The target is the NIF system FeS cluster assembly NifU N-terminal domain-containing protein.

Target sequence: MEKGIPSDMYREHILELYKSPSNFGTLKNPSHESTEYNSVCGDEITIQLLIKNKVVKDIKFSGSGCVISTVSASLLTDKIKGMSPEDVKELSNKDILKLLKIKITPARIKCALLSLEAAKKALK

Starting minibinder sequence: DDDARIFLLAFFPSEREAERLYRLFRRDRAAFAREMRRNYEEYIARGGDEDDSFDDFLAHFERIFAEEFERYLRARQ

In silico complex, binder last:
Amino acid sequence: MEKGIPSDMYREHILELYKSPSNFGTLKNPSHESTEYNSVCGDEITIQLLIKNKVVKDIKFSGSGCVISTVSASLLTDKIKGMSPEDVKELSNKDILKLLKIKITPARIKCALLSLEAAKKALK
Amino acid sequence: DDDARIFLLAFFPSEREAERLYRLFRRDRAAFAREMRRNYEEYIARGGDEDDSFDDFLAHFERIFAEEFERYLRARQ
């Protein structure tokens, strides 16, 4: 079985994250926030971060998105908790795409990267 | 409830596009591979994971159409 090919167990994990994503919601007093749009498919993601003592103490995402944008945001926000803002800014497209562990068509690239773009812009 | 459809749309922008590629996969595997090569090149150009080889990219979508698309078709009937 090749790397990146979904198994029945990973398929169920993707569906679970879509239906009940980690870190979905809003923060009461975020220190940083940004909203990004994918104008092609209408996806909208807001990332809210709470930075304290030079680390991401808490993070939430909200908005409306397709399957891949929602799953990406869930995985990314789990990854970002506990990171420094500097390390978040250094995350690359490769980093978020590897979290997905599935291959996507080029039409899905913007969806997959939307939350990363929002997180980086929130920190500018 | 429509889990097969939801999972399929993680990969493709629409059911129609997925169906188009599936028909190509079934009808003409050489043409399918050429289309997937164009998809792969665009995926890389749009900021895809450069560690992904074309062979792995192709095998991934061949598996999707051989296994997951059948699940989707059964769910639609």
């Amino acid at each position: 079985m090749e790397k990146g090919i979904p198994s029945d167990m990973y398929r169920e994990h993707i569906l679970e994250l879509y239906k009940s994503p980690s870190n979905f919601g809003t923060l009461k007093n975020p220190s940083h926030e940004s909203t990004e749009y994918n104008s092609v498919c209408g996806d909208e993601i807001t990332i809210q971060l709470l930075i304290k003592n030079k680390v991401v103490k808490d993070i939430k995402f909200s908005g409306s998105g397709c399957v891949i944008s929602t799953v990406s945001a869930s995985l990314l926000t789990d990854k970002i908790k506990g990171m420094s803002p500097e390390d978040v800014k250094e995350l690359s497209n490769k980093d978020i795409l590897k979290l997905l562990k599935i291959k996507i068509t080029p039409a899905r690239i913007k969806c997959a990267l939307l939350s990363l773009e929002a997180a980086k812009k929130a920190l500018k | 409830d429509d889990d097969a459809r939801i999972f399929l749309l993680a990969f493709f922008p629409s059911e129609r596009e997925a169906e188009r590629l599936y028909r190509l996969f079934r009808r003409d595997r050489a043409a399918f591979a050429r289309e997937m090569r164009r998809n792969y090149e665009e995926y890389i150009a749009r900021g895809g994971d450069e560690d992904d080889s074309f062979d792995d990219f192709l095998a991934h979508f061949e598996r999707i159409f051989a296994e997951e698309f059948e699940r989707y078709l059964r769910a639609r009937q």

All structures, and all verdicts on whether a change strengthened, weakened or maintained binding, were computed rather than measured.

## Mutant 1: Asn39→Gln

Asn39, in the binder's third helix, rested against target Pro106. Lengthening it to glutamine had a positive predicted effect relative to the starting design, and the change was carried forward.

Gln39 touched the same proline, while binder Phe7 lost contact with target Pro6. The extra methylene may have fitted the proline ring better, though the contacts gave no clear explanation.

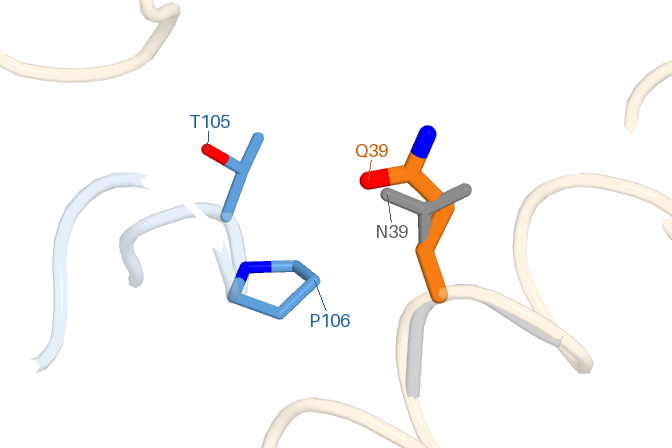
Asn39→Gln, with the old side chain in gray, the new one in orange, and target Thr105 and Pro106 in blue. Dashes in these pictures mark polar contacts in a single prediction; only those that persist from model to model count as bonds in the text.

## Mutant 2: Asp49→Arg and Arg71→Glu

Binder loop residue Asp49 lay against target Lys94, Leu97 and Lys98, forming a salt bridge with Lys98. Arg71, in the fourth helix, paired with target Asp8 and touched Arg11. With both charges reversed, the mutant underperformed the best design so far in silico and was dropped.

Arg49 kept the packing but lost the salt bridge and came near target Lys103, while Glu71 made no lasting target contact. A positive charge among lysines was probably unfavorable, but either change could have been responsible.

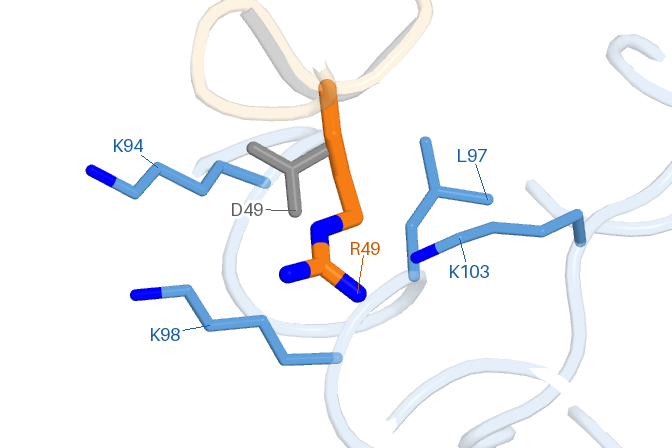
Asp49→Arg beside target Lys94, Leu97, Lys98 and Lys103.

## Mutant 3: Leu9→Phe and Arg71→Gln

Leu9, in the binder's first helix, hydrogen-bonded through its backbone to target Arg108, and binder Arg71 contacted target Asp8 and Arg11. The predicted effect of replacing both was strongly negative.

Phe9 kept the backbone bond, but Gln71 no longer engaged the target. Hydrogen bonds from binder Phe11 to target Thr105 and from binder Gly47 to target Asn93 also disappeared. The lost Asp8 salt bridge or a shift caused by the bulkier ring may have mattered.

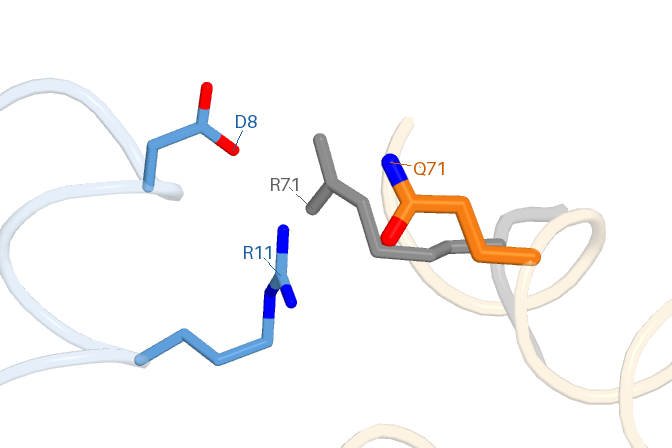
Arg71→Gln with target Asp8 and Arg11.

## Mutant 4: Ile6→Lys, Phe7→Asp and Asp49→Trp

In the first helix, Ile6 nestled against target Leu15, Tyr18 and Val67, and Phe7 against target Arg11 and Ile14. Binder Asp49 paired with target Lys98. This triple mutant underperformed by a wide margin in silico.

The binder could not be placed reliably on the target, so its new contacts were unknown. Putting charges against a largely hydrophobic patch was a plausible cause, since burying a charge strips away its water, though Trp49 may have contributed.

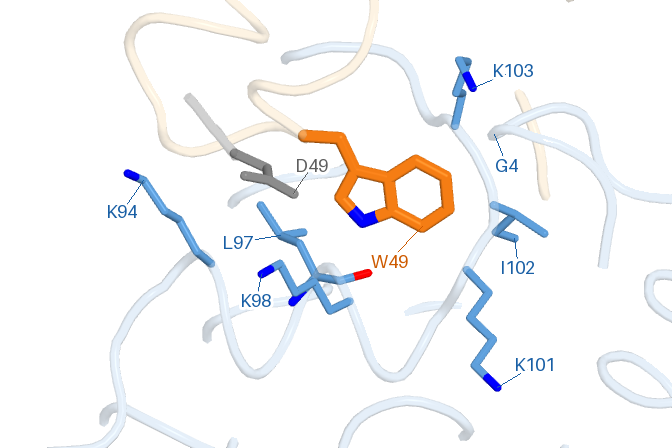
Asp49→Trp near target Lys94, Leu97, Lys98 and Lys103.

## Mutant 5: Gln39→Phe

Binder Gln39, which leaned on target Pro106, became phenylalanine. The predicted effect was negative, so glutamine stayed.

The ring reached both Thr105 and Pro106 of the target, but binder Tyr43 lost its hold on Pro106. With glutamine also preferred over asparagine, this position seemed to suit a longer, flexible side chain that left room for its neighbor.

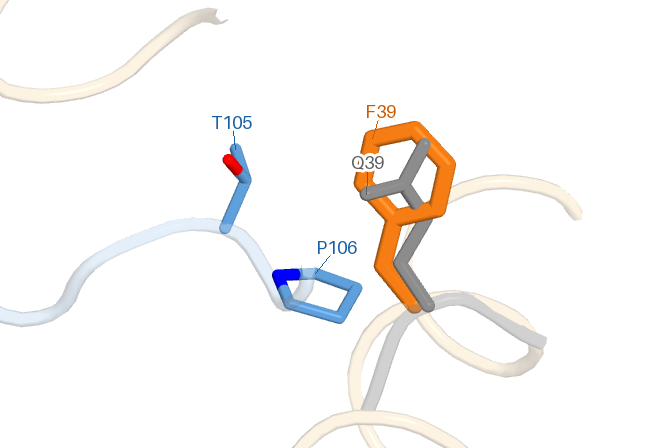
Gln39→Phe next to target Thr105 and Pro106.

## Mutant 6: Asp3→Tyr and Ala4→Asp

Early in the first helix, Asp3 touched target Leu15 and formed a salt bridge with Lys19, whereas Ala4 had no consistent partner. Changing both was about neutral in silico, and neither change was kept.

Tyr3 lay against target Leu15 and Lys19 without the charge pairing, while Asp4 formed a salt bridge with target Arg11. The new ion pair may have offset the lost one.

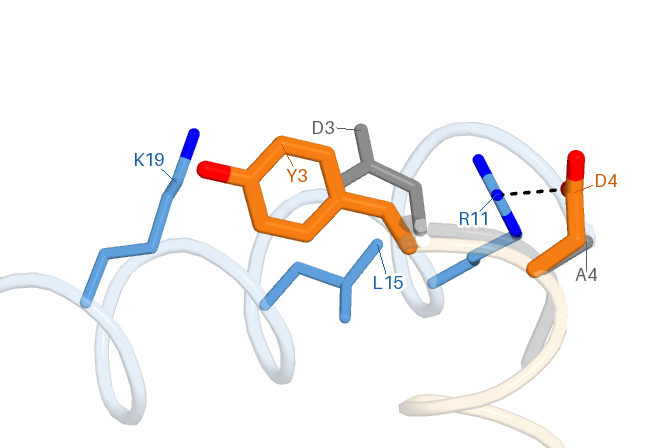
Asp3→Tyr and Ala4→Asp with target Arg11, Leu15 and Lys19.

## Mutant 7: Pro13→Leu, Phe57→Asn and Glu67→Lys

Binder loop residue Pro13 sat on target Ala107. In the fourth helix, Phe57 grazed target Lys103 and Ile104, and Glu67 only just reached target Ser7. The mutant underperformed the best design so far in silico.

Leu13 still met Ala107, Asn57 brushed Lys103, and Lys67 gained a salt bridge with target Asp8. However, binder Ile6 left target Val67, and binder Phe11 and Gly47 lost backbone hydrogen bonds. Removing the rigid proline or the aromatic ring may have loosened the binder's shape.

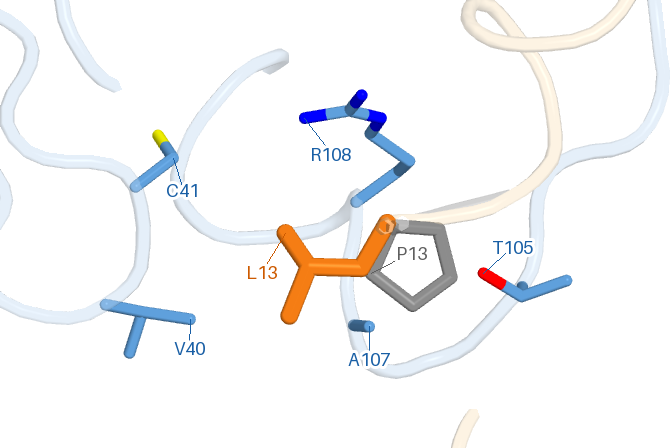
Pro13→Leu near target Thr105, Ala107 and Arg108.

## Mutant 8: Arg46→Phe and Asp49→Tyr

Arg46, in the third helix, lay along target Pro106 and Ile109 and hydrogen-bonded to the proline's backbone. Binder Asp49 supplied its salt bridge to target Lys98. Making both aromatic had a large negative predicted effect.

Phe46 retained only Ile109. Tyr49 gave up the salt bridge and bonded to the backbone of target Leu97, while binder Tyr43 and Gly47 lost contacts. Rings apparently substituted poorly for charged groups here, although the two changes could not be separated.

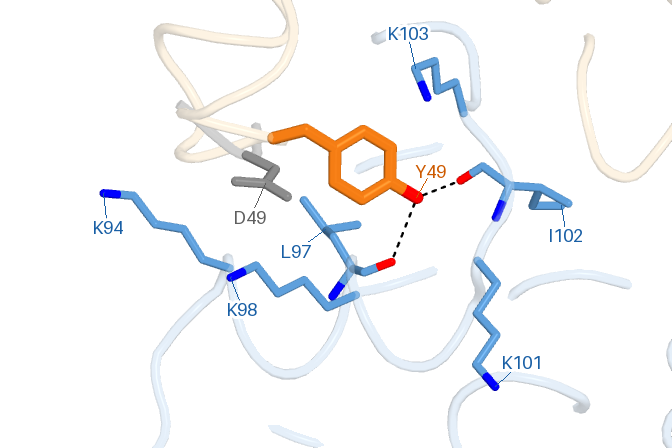
Asp49→Tyr among target Lys94, Leu97, Lys98 and Lys103.

## Mutant 9: Gly47→Ala

Gly47, in the loop after the third helix, made a backbone hydrogen bond to target Asn93. With just a methyl group added, the design underperformed in silico.

Ala47 lost that bond and only skimmed target Asn93, Lys94, Leu97 and Ile109. Its binder neighbors Arg46 and Asp49 lost packing too. Glycine permits backbone angles that are costly for other residues, and this loop probably depended on them.

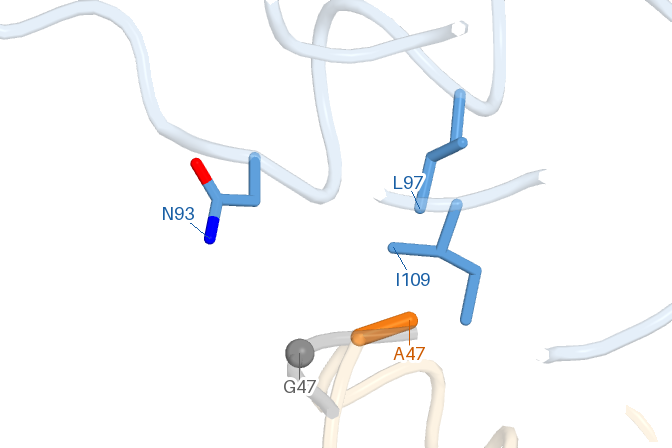
Gly47→Ala with target Asn93, Leu97 and Ile109.

## Mutant 10: Phe12→Trp and Gly48→Ala

Both positions lay in binder loops. Phe12 pressed on target Thr105 and bonded through its backbone to Arg108, while Gly48 lightly touched target Leu97 and Ile109. The predicted effect was strongly negative.

Trp12 preserved its contacts and Ala48 still grazed Leu97. Elsewhere, binder Ile6 and Tyr43 lost packing, and binder Phe11 lost its bond to the backbone of target Thr105. Added bulk in either loop may have shifted the wider interface.

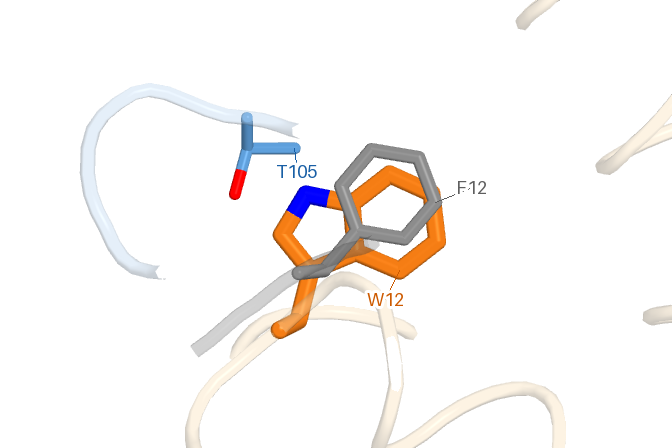
Phe12→Trp beside target Thr105.

## Mutant 11: Ile6→Leu, Gly48→Ala and Phe57→Ala

Binder Ile6 occupied the target patch formed by Leu15, Tyr18 and Val67, whereas binder Gly48 and Phe57 made only glancing contacts. In silico, this combination greatly underperformed the best design so far.

No dependable bound arrangement emerged, leaving no contacts to interpret. Altered branching at position 6, a restricted loop at 48 and a cavity at 57 were all possible causes.

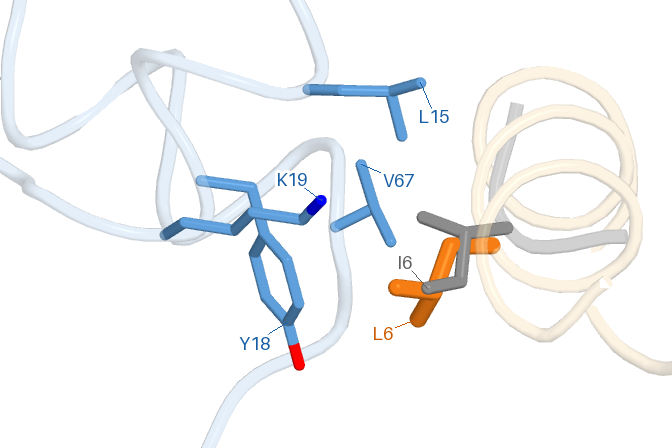
Ile6→Leu with target Leu15, Tyr18, Lys19 and Val67.

## Mutant 12: Asp3→Phe

Binder Asp3, which touched target Leu15 and paired with Lys19, was now changed alone. The predicted effect was negative.

Phe3 contacted both residues but could not form the salt bridge. This supported the reading of mutant 6, where a ring at this position was tolerated alongside a new ion pair: the charge seemed more useful than extra hydrophobic surface.

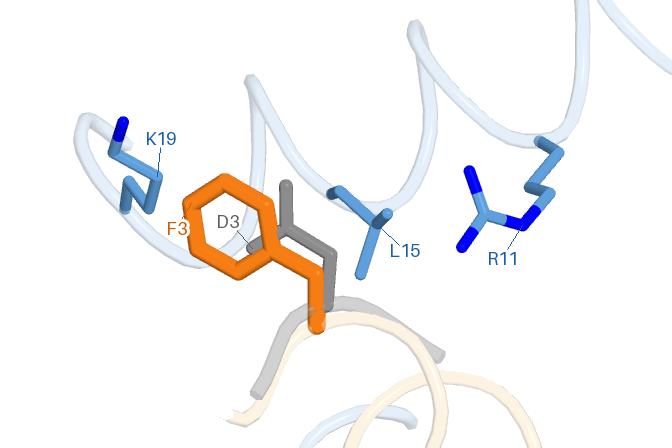
Asp3→Phe near target Arg11, Leu15 and Lys19.

## Mutant 13: Phe57→Leu

Binder Phe57, at the fringe of target Lys103 and Ile104, became a smaller hydrophobic residue. The mutant underperformed heavily in silico.

Leu57 settled against Lys103, while binder Gly47 lost its bond to target Asn93. These contacts hardly explained so large an effect. Since the mutants carrying asparagine or alanine here also fell behind, the ring may have supported the binder's own fold.

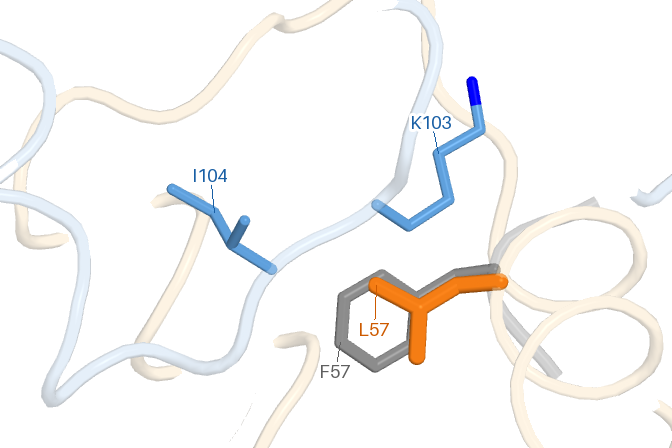
Phe57→Leu beside target Lys103 and Ile104.

## Mutant 14: Ala10→Val and Phe11→Leu

At the end of the first helix, Ala10 touched target Val67, while Phe11 rested on target Ile102 and hydrogen-bonded through its backbone to Thr105. The double mutant outperformed the best design so far in silico, and both changes joined Gln39.

Val10 and Leu11 kept those contacts, and binder Pro13 gained one with target Arg108. Redistributing hydrophobic bulk may have improved the fit, but neither change was tested alone.

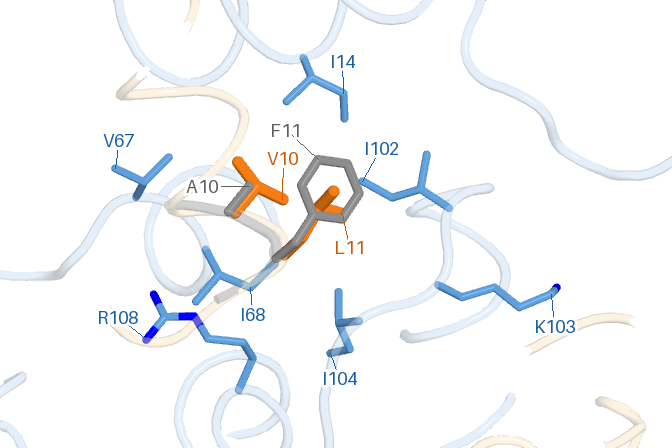
Ala10→Val and Phe11→Leu with target Ile14, Val67, Ile102 and Arg108.

## Mutant 15: Val10→Ala and Phe12→Tyr

Binder Val10, against target Val67, returned to alanine, and binder Phe12, against target Thr105, gained a hydroxyl. The predicted effect was negative, so mutant 14 remained the best design so far.

Ala10 touched target Val67 and Ile68, and both new residues bonded through their backbones to target Arg108. However, binder Leu11 lost target Ile102 and its bond to the Thr105 backbone, and binder Ile6 left Val67. Similar losses had accompanied Trp12, suggesting that position 12 accommodated larger rings poorly.

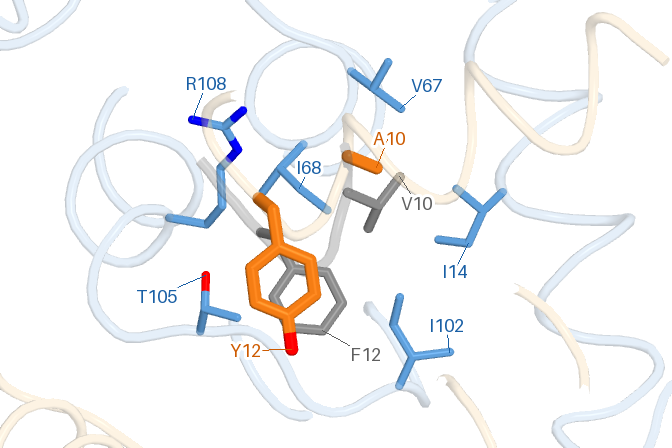
Val10→Ala and Phe12→Tyr near target Val67, Ile68, Thr105 and Arg108.

## Mutant 16: Val10→Ala, Glu42→Ala and His60→Tyr

Binder Val10 contacted target Val67, and Glu42, in the third helix, contacted target Pro106. His60, in the fourth, lay against target Ile102 and Lys103 and bonded to the lysine's backbone. This mutant outperformed mutant 14 in silico, and all three changes were kept.

Both alanines retained their partners. Tyr60 still touched Ile102 and Lys103, but now also packed against target Met9 and moved its hydrogen bond to that residue's backbone. Binder Phe7 gained target Met9 and Tyr10, and binder Arg63 also reached Met9. Engaging this target loop was a plausible source of the gain, although no change was isolated.

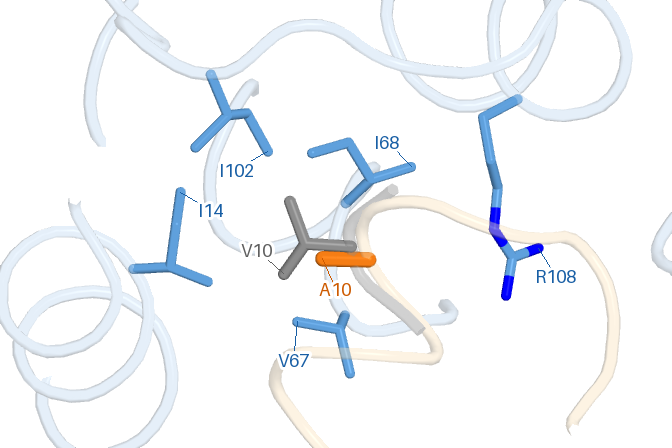
Val10→Ala with target Ile14, Val67, Ile68, Ile102 and Arg108.

## The final design and what the target favored

Mutant 16 was the best overall and far outperformed the starting design in silico. It carried Phe11→Leu, Asn39→Gln, Glu42→Ala and His60→Tyr.

Final sequence: DDDARIFLLALFPSEREAERLYRLFRRDRAAFAREMRRQYEAYIARGGDEDDSFDDFLAYFERIFAEEFERYLRARQ

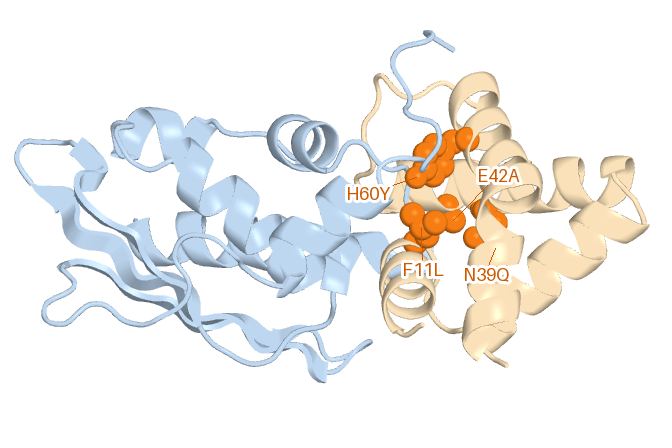
The final complex, with the target in pale blue, the binder in pale orange, and side chains that differ from the start as orange spheres.

The predictions favored a hydrophobic face on the binder's first helix: Ile6, Phe7, alanine or valine at 10, and Leu11, covering target Ile14, Leu15, Tyr18, Val67 and Ile102. Backbone hydrogen bonds to target Thr105 and Arg108 anchored this region. Around target Pro106 and Ile109, the preferred binder had a flexible Gln39, an aromatic Tyr43 and a hydrogen-bonding Arg46, with alanine sufficient at 42. Its Tyr60 spanned target Met9, Ile102 and Lys103.

Facing the target's lysines, the predictions favored acidic residues, with binder Asp3 opposite Lys19 and binder Asp49, Asp51 and Asp52 opposite the cluster of Lys94, Lys98 and Lys103. They also favored keeping binder Gly47 and Phe57, probably for shape.

Single changes argued against phenylalanine at binder positions 3 and 39, alanine at 47 and leucine at 57. With less certainty, combined changes argued against charges at 6 and 7, larger rings at 12, alanine at 48, positive or aromatic residues at 49, and removing Arg46 or Arg71.